Side-chain changes in a minibinder for a DUF2513 protein

The target was the DUF2513 domain-containing protein from Lactiplantibacillus plantarum.

Target sequence: MELNHELIRSLLLFVESNDSLLGVSDDQLRDFVKKQNVSYEQLTYVIRRLEEKDLINAYIQTGSNIVVDMSINSLTFDGHAYLDNIRDPEVWKKTKSVTSKLASVSMDIAVKVASNVVIKMLGLD

Starting binder sequence: PSPAELLARFNELHQQLKAIQKRIDRAEADLAVGVPGAAERLRRLREEQARVSAEKGRVTARIEAQ

Every structure and outcome here was computed, with designs judged by a score for the predicted interface and never by experiment.

1. The first design made the change H14F in the binder's first helix, and it was superior to the start by the score. The histidine had hydrogen-bonded to target N57 and packed against target Y59 and N73. Phenylalanine gave up that bond but lay against all three residues, and target A58 as well. This patch of strands seemed to value a broad, nonpolar ring above a polar contact. H14F was carried forward in the running best.

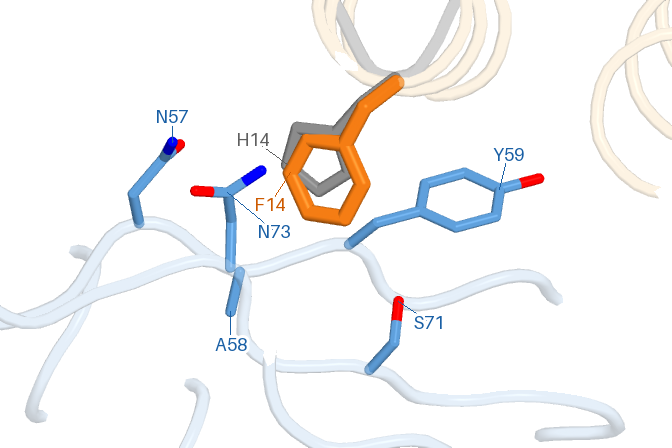
H14F beside target N57, A58, Y59, S71 and N73, with the old side chain gray, the new one orange and the target's residues blue. In every panel, a dashed line is a polar contact in that particular model; the discussion ignores those that don't recur across predictions.

2. Next came F14M with K18P, which the score rated inferior to the running best. Both new side chains touched only target Y59. Gone were the ring's wider coverage and the lysine's salt bridge to target E51 and hydrogen bond to target N57. Binder K56 found target D69, but hydrogen bonds elsewhere were lost. Proline also tends to disrupt a helix, so methionine could not be blamed alone.

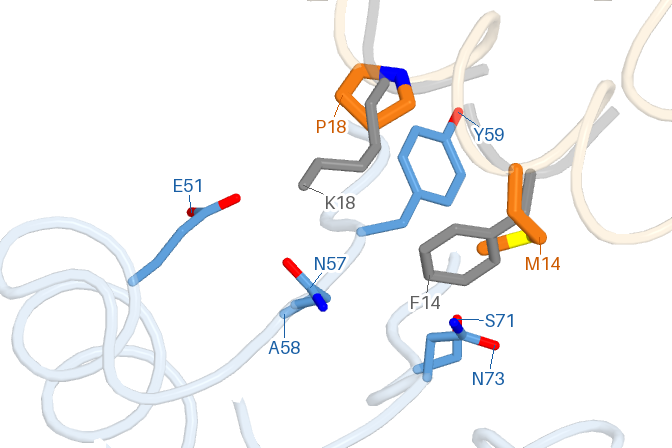
F14M and K18P with target E51, N57, A58, Y59, S71 and N73.

3. F14N, on its own, was inferior by the score. The binder could no longer be placed on the target with confidence, so there were no new contacts to read. Asparagine is small and polar, and it probably could not cover the surface around target Y59 as the ring had.

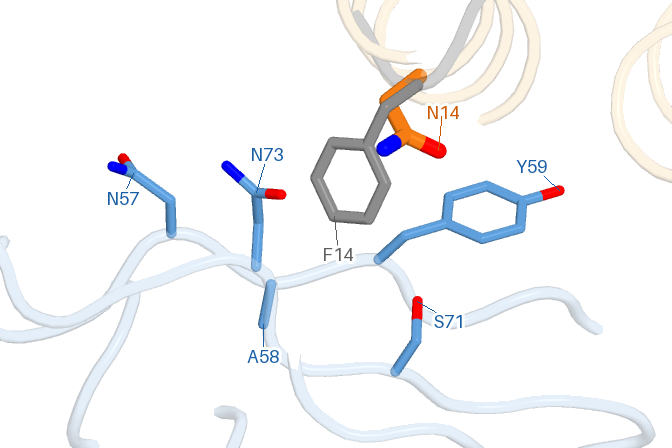
F14N with target N57, A58, Y59, S71 and N73.

4. The score also found F14T with E64Q inferior, again without a reliable pose. Binder E64, in the second helix, had only grazed target L22, whereas F14 had sat in the middle of the interface. Trading the ring for a short threonine was the likelier cause, although the pair did not isolate it.

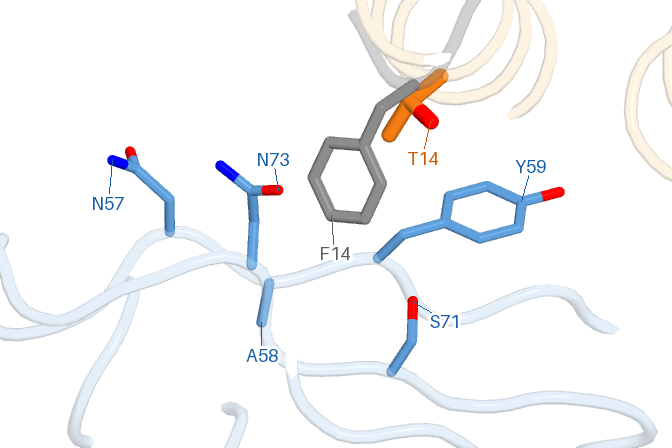
F14T with target N57, A58, Y59, S71 and N73.

5. Combining F14V and R46H gave a far inferior score and an uncertain placement. Valine is nonpolar but has little of phenylalanine's reach. In the second helix, R46 had hydrogen-bonded to the backbone of target T62, a distance histidine might not span. Either loss could have mattered. The running best still differed from the start only by H14F.

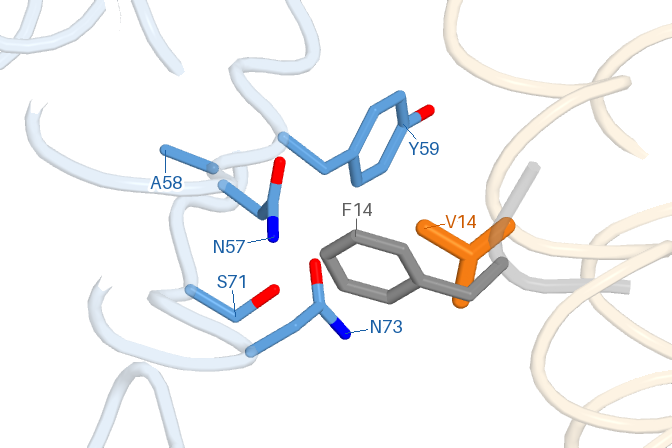
F14V with target N57, A58, Y59, S71 and N73.

6. Q15E and L17K, both in the first helix, made a design far superior by the score. Glutamine 15 had hardly met target N57, and the glutamate hydrogen-bonded to it. Leucine 17 had simply rested on target Y59. Lysine kept that packing, as its long carbon chain allows, and added a hydrogen bond to target Q61 and a salt bridge to target D69.

Elsewhere in the binder, F14 reached target S71 and K56 replaced Q49 as a hydrogen-bond partner of target Y59, while K18 lost its bridge to target E51. The new polar contacts plausibly explained the gain, though the credit could not be divided. Both changes joined the running best.

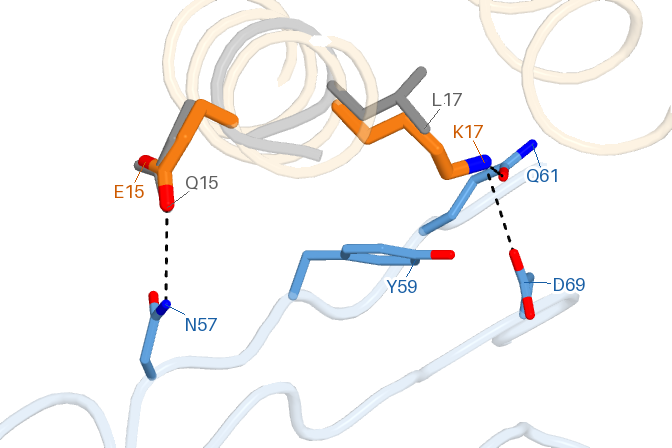
L17K and Q15E with target N57, Y59, Q61 and D69.

7. With K17Y and K56Y, the design was far inferior by the score and had no dependable pose. Both lysines, one from each helix, had contacted target Y59, and K17 had also paired with target D69. Tyrosines could not supply that charge, and their rings may have crowded the site.

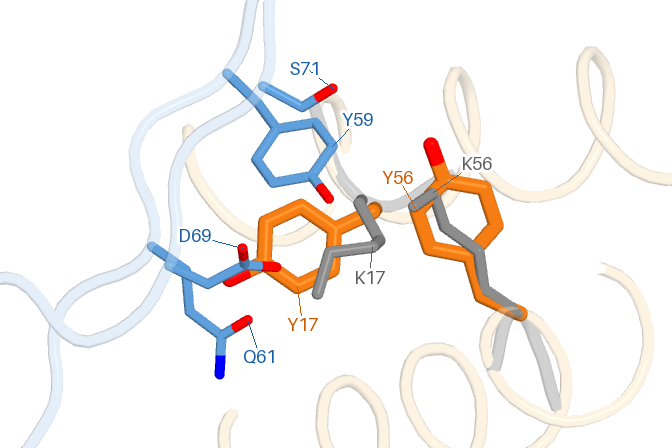
K17Y and K56Y, laid onto the earlier design's pose, with target Y59, Q61, D69 and S71.

8. K56M alone proved far inferior by the score, and the binder's position was again unresolved. The lysine had packed against target Y59 and hydrogen-bonded to it. Methionine is similarly long and flexible but lacks the charged amino group, which suggested that the end of this side chain mattered.

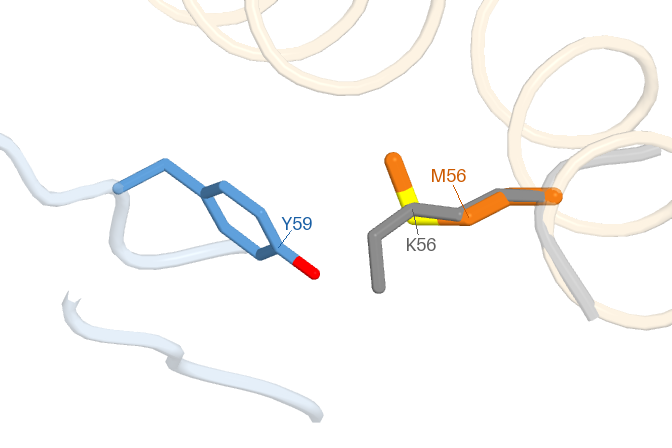
K56M, laid onto the earlier design's pose, with target Y59.

9. E64K left the score about level with the running best. Glutamate and lysine alike only brushed target L22 from the end of the second helix. Even a reversal of charge was tolerated, presumably because the position lay at the rim. The change was not kept.

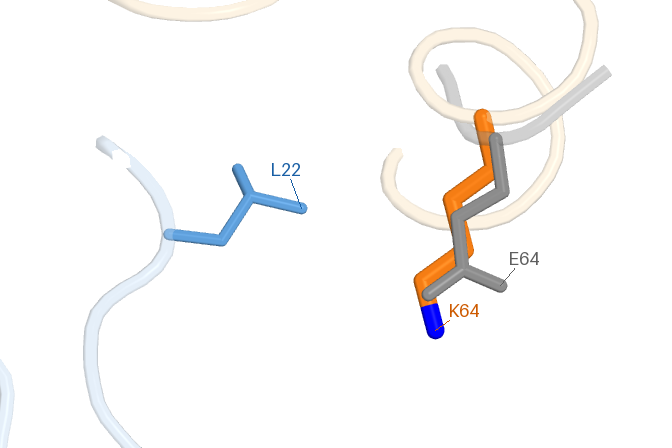
E64K with target L22.

10. The pair K17R and R46Y came out far inferior by the score. Arginine 17 reproduced the lysine's contacts with target Y59, Q61 and D69, but tyrosine 46 lost the hydrogen bond to the backbone of target T62 and found no lasting partner. Binder K18 regained target E51, while F14 left target S71 and K56 lost its bond to target Y59. The cost could have come from position 46, from arginine's bulkier tip, or from both.

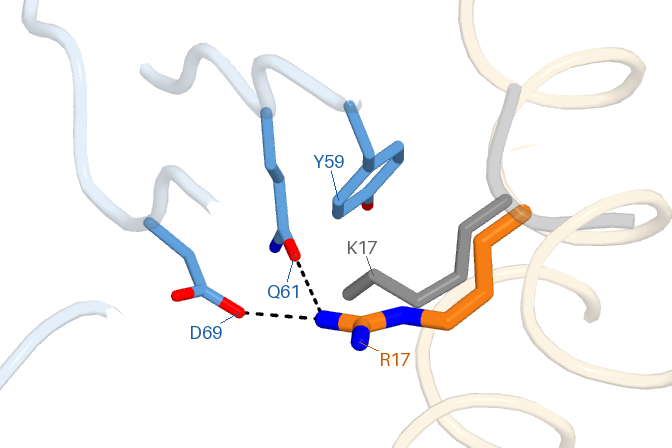
K17R with target Y59, Q61 and D69.

11. For K22Y with Q49R, the score was far inferior, and no trustworthy pose emerged. Binder K22 had lain just within reach of the acidic target E51, and binder Q49 had packed against target Q61. Removing a favorable charge or forcing in a longer side chain might each have hurt, but the contacts could not say which.

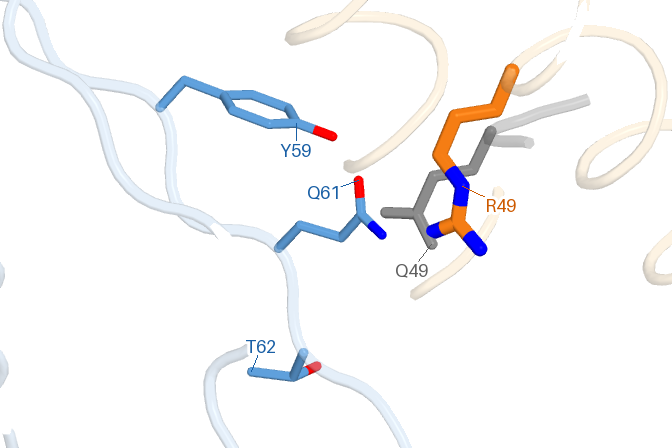
Q49R with target Y59, Q61 and T62.

12. L7I was neither superior nor inferior by any clear margin. Near the start of the first helix, isoleucine packed against target L21 as leucine had, and binder F14 picked up target I72. That loop leucine appeared content with either nonpolar partner. The running best kept L7.

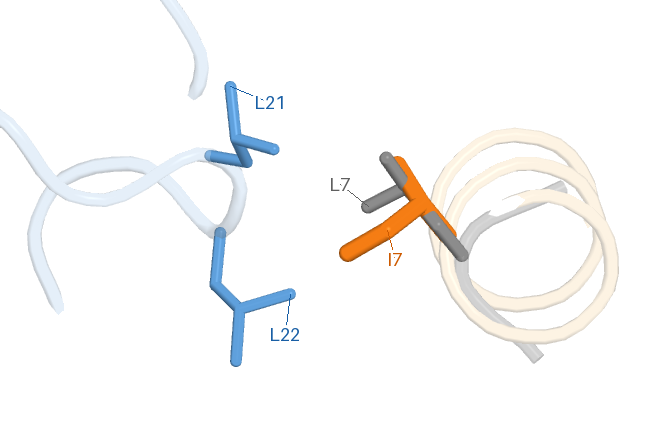
L7I with target L21 and L22.

13. Q21S together with I24Q was superior by the score. Binder Q21 had packed on target I60 and Q61 and hydrogen-bonded to target T62, including its backbone, whereas serine only skimmed the strand. About one helical turn along, where isoleucine had made no consistent contact, Q24 took over the backbone bond.

Binder K18 recovered its salt bridge to target E51, D25 formed one with target R48, and F14 reached target I72. Binder R46 and K56 lost their hydrogen bonds to the target. The smaller residue may have let the first helix settle toward the target's charged helix, though neither change was tested alone. Both were carried into the running best.

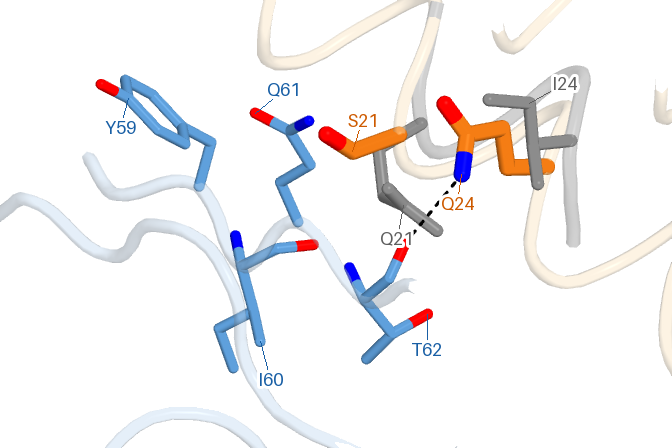
Q21S and I24Q with target Y59, I60, Q61 and T62.

14. The score put K17E with E64D far below the running best, and the predicted placement became unreliable. Glutamate at binder position 17 would face the acidic target D69, replacing attraction with repulsion. That seemed the likelier cause, since position 64 had been peripheral and had already tolerated lysine.

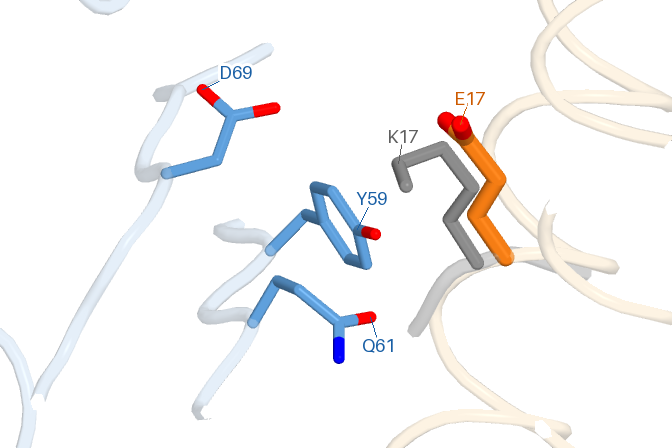
K17E with target Y59, Q61 and D69.

15. K17Q with I63L was far inferior by the score. Glutamine still packed against target Y59 and hydrogen-bonded to it, but lost target Q61 and D69. Binder F14 also lost target S71 and I72, and E15 lost target N57. Since leucine 63 rested on target L22 just as isoleucine had, suspicion fell mainly on the missing charge at position 17.

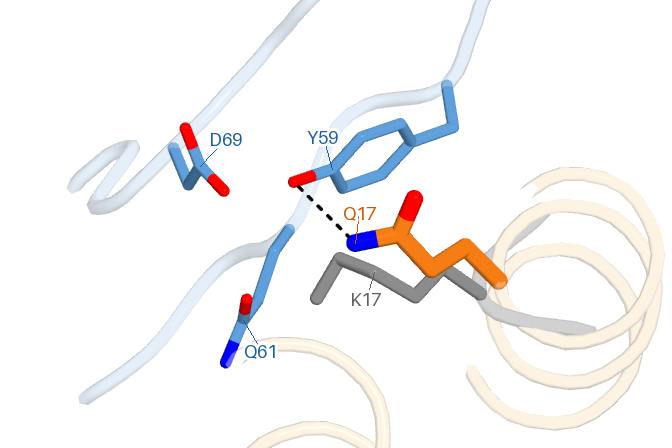
K17Q with target Y59, Q61 and D69.

16. R46A and E64K together scored about the same as the running best. By this stage binder R46 only grazed target G63 and S64, so alanine had little to lose, and position 64 stayed marginal. Binder D25 hydrogen-bonded to target T62 as Q24 and E28 let go of it. The arginine thus looked dispensable in this background. Neither change was kept.

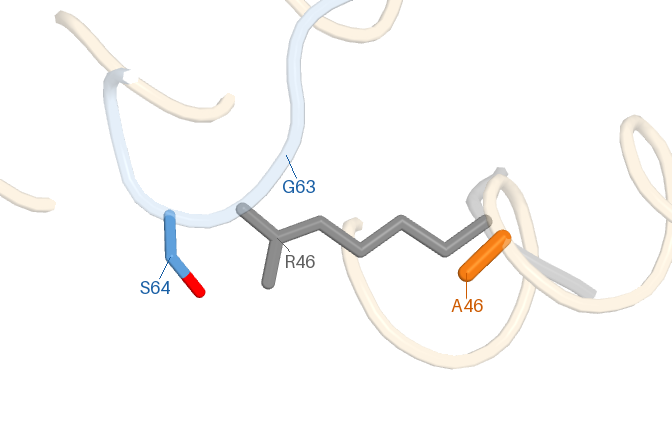
R46A with target G63 and S64.

17. The single change S21E was far inferior by the score. Yet glutamate made contacts that serine had not: a salt bridge to target R48, firmer packing on target Y59 and I60, and a hydrogen bond to the I60 backbone. It also brought its negative charge close to target E51. Binder K18 lost target E51 and Y59, and E15 lost target N57. Repulsion and these disturbed neighbors probably outweighed the additions, which included renewed contact between binder K56 and target Y59.

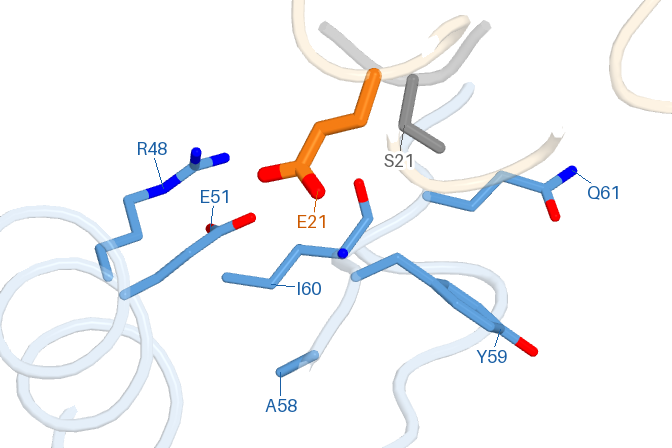
S21E with target R48, E51, A58, Y59, I60 and Q61.

18. A design with K17I and D25N was far inferior by the score. Isoleucine packed against target Y59 and Q61 but could not pair with target D69, and asparagine dropped the bridge to target R48. Binder K18 lost target E51 too, and Q24 lost target T62. New hydrogen bonds from binder S53 and K56 evidently did not compensate. Because each change removed a charge pair, neither could be singled out.

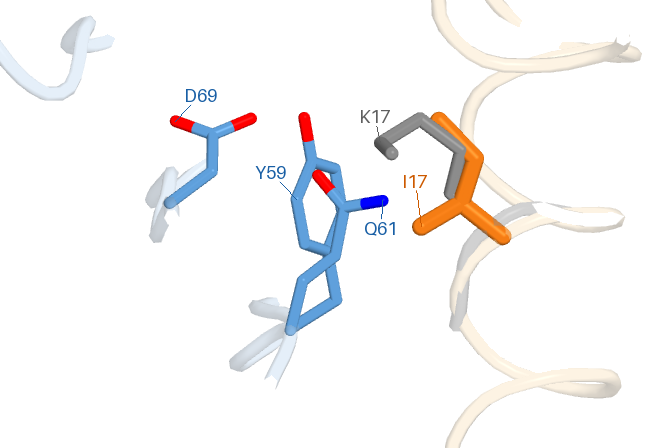
K17I with target Y59, Q61 and D69.

19. K56L gave a far inferior score and no convincing pose. In the running best, this lysine only lightly touched target Y59, so its contacts did not explain the drop. Taken with K56M, the result suggested a need for charge or polarity here that went beyond any one hydrogen bond.

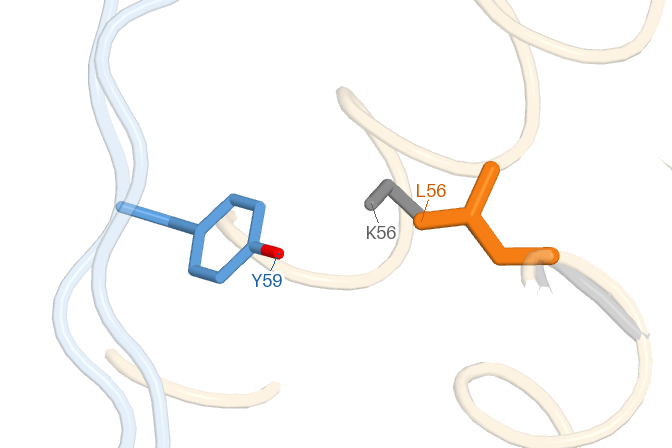
K56L, laid onto the earlier design's pose, with target Y59.

The overall best was design 13, carrying H14F, Q15E, L17K, Q21S and I24Q. It was far superior to the start by the score, and its interface was predicted with confidence.

Final binder sequence: PSPAELLARFNELFEQKKAISKRQDRAEADLAVGVPGAAERLRRLREEQARVSAEKGRVTARIEAQ

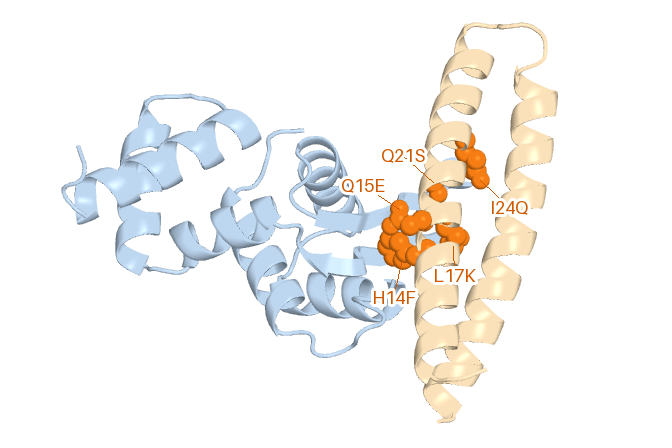
The whole final complex, with the target pale blue, the binder pale orange and the side chains that differ from the start shown as orange spheres.

What the predictions favored, then, was a first helix laid against the target's strands around Y59. Binder position 14 did best with phenylalanine, whose ring covered target N57 to Y59 and S71 to N73. Position 17 did best with lysine, packing on target Y59 while reaching Q61 and D69. Polar residues surrounded this center: binder N11 met target N73, E15 and K18 met target N57, and Q24 and E28 met target T62. On the target's helix, E51 paired with binder K18 and K22, and R48 with binder D25. Nonpolar binder L7, F10 and I63 covered target L21 and L22.

The predictions also favored serine at binder position 21 alongside glutamine at 24, and lysine at 56 despite its slight final contact. Position 64 was permissive, position 7 accepted isoleucine, and position 46 accepted alanine once its backbone bond had gone. The things to avoid were small side chains at 14, nonpolar ones at 56, glutamate at 21 near target E51, and probably any loss of positive charge at 17, although that position was only ever changed together with another.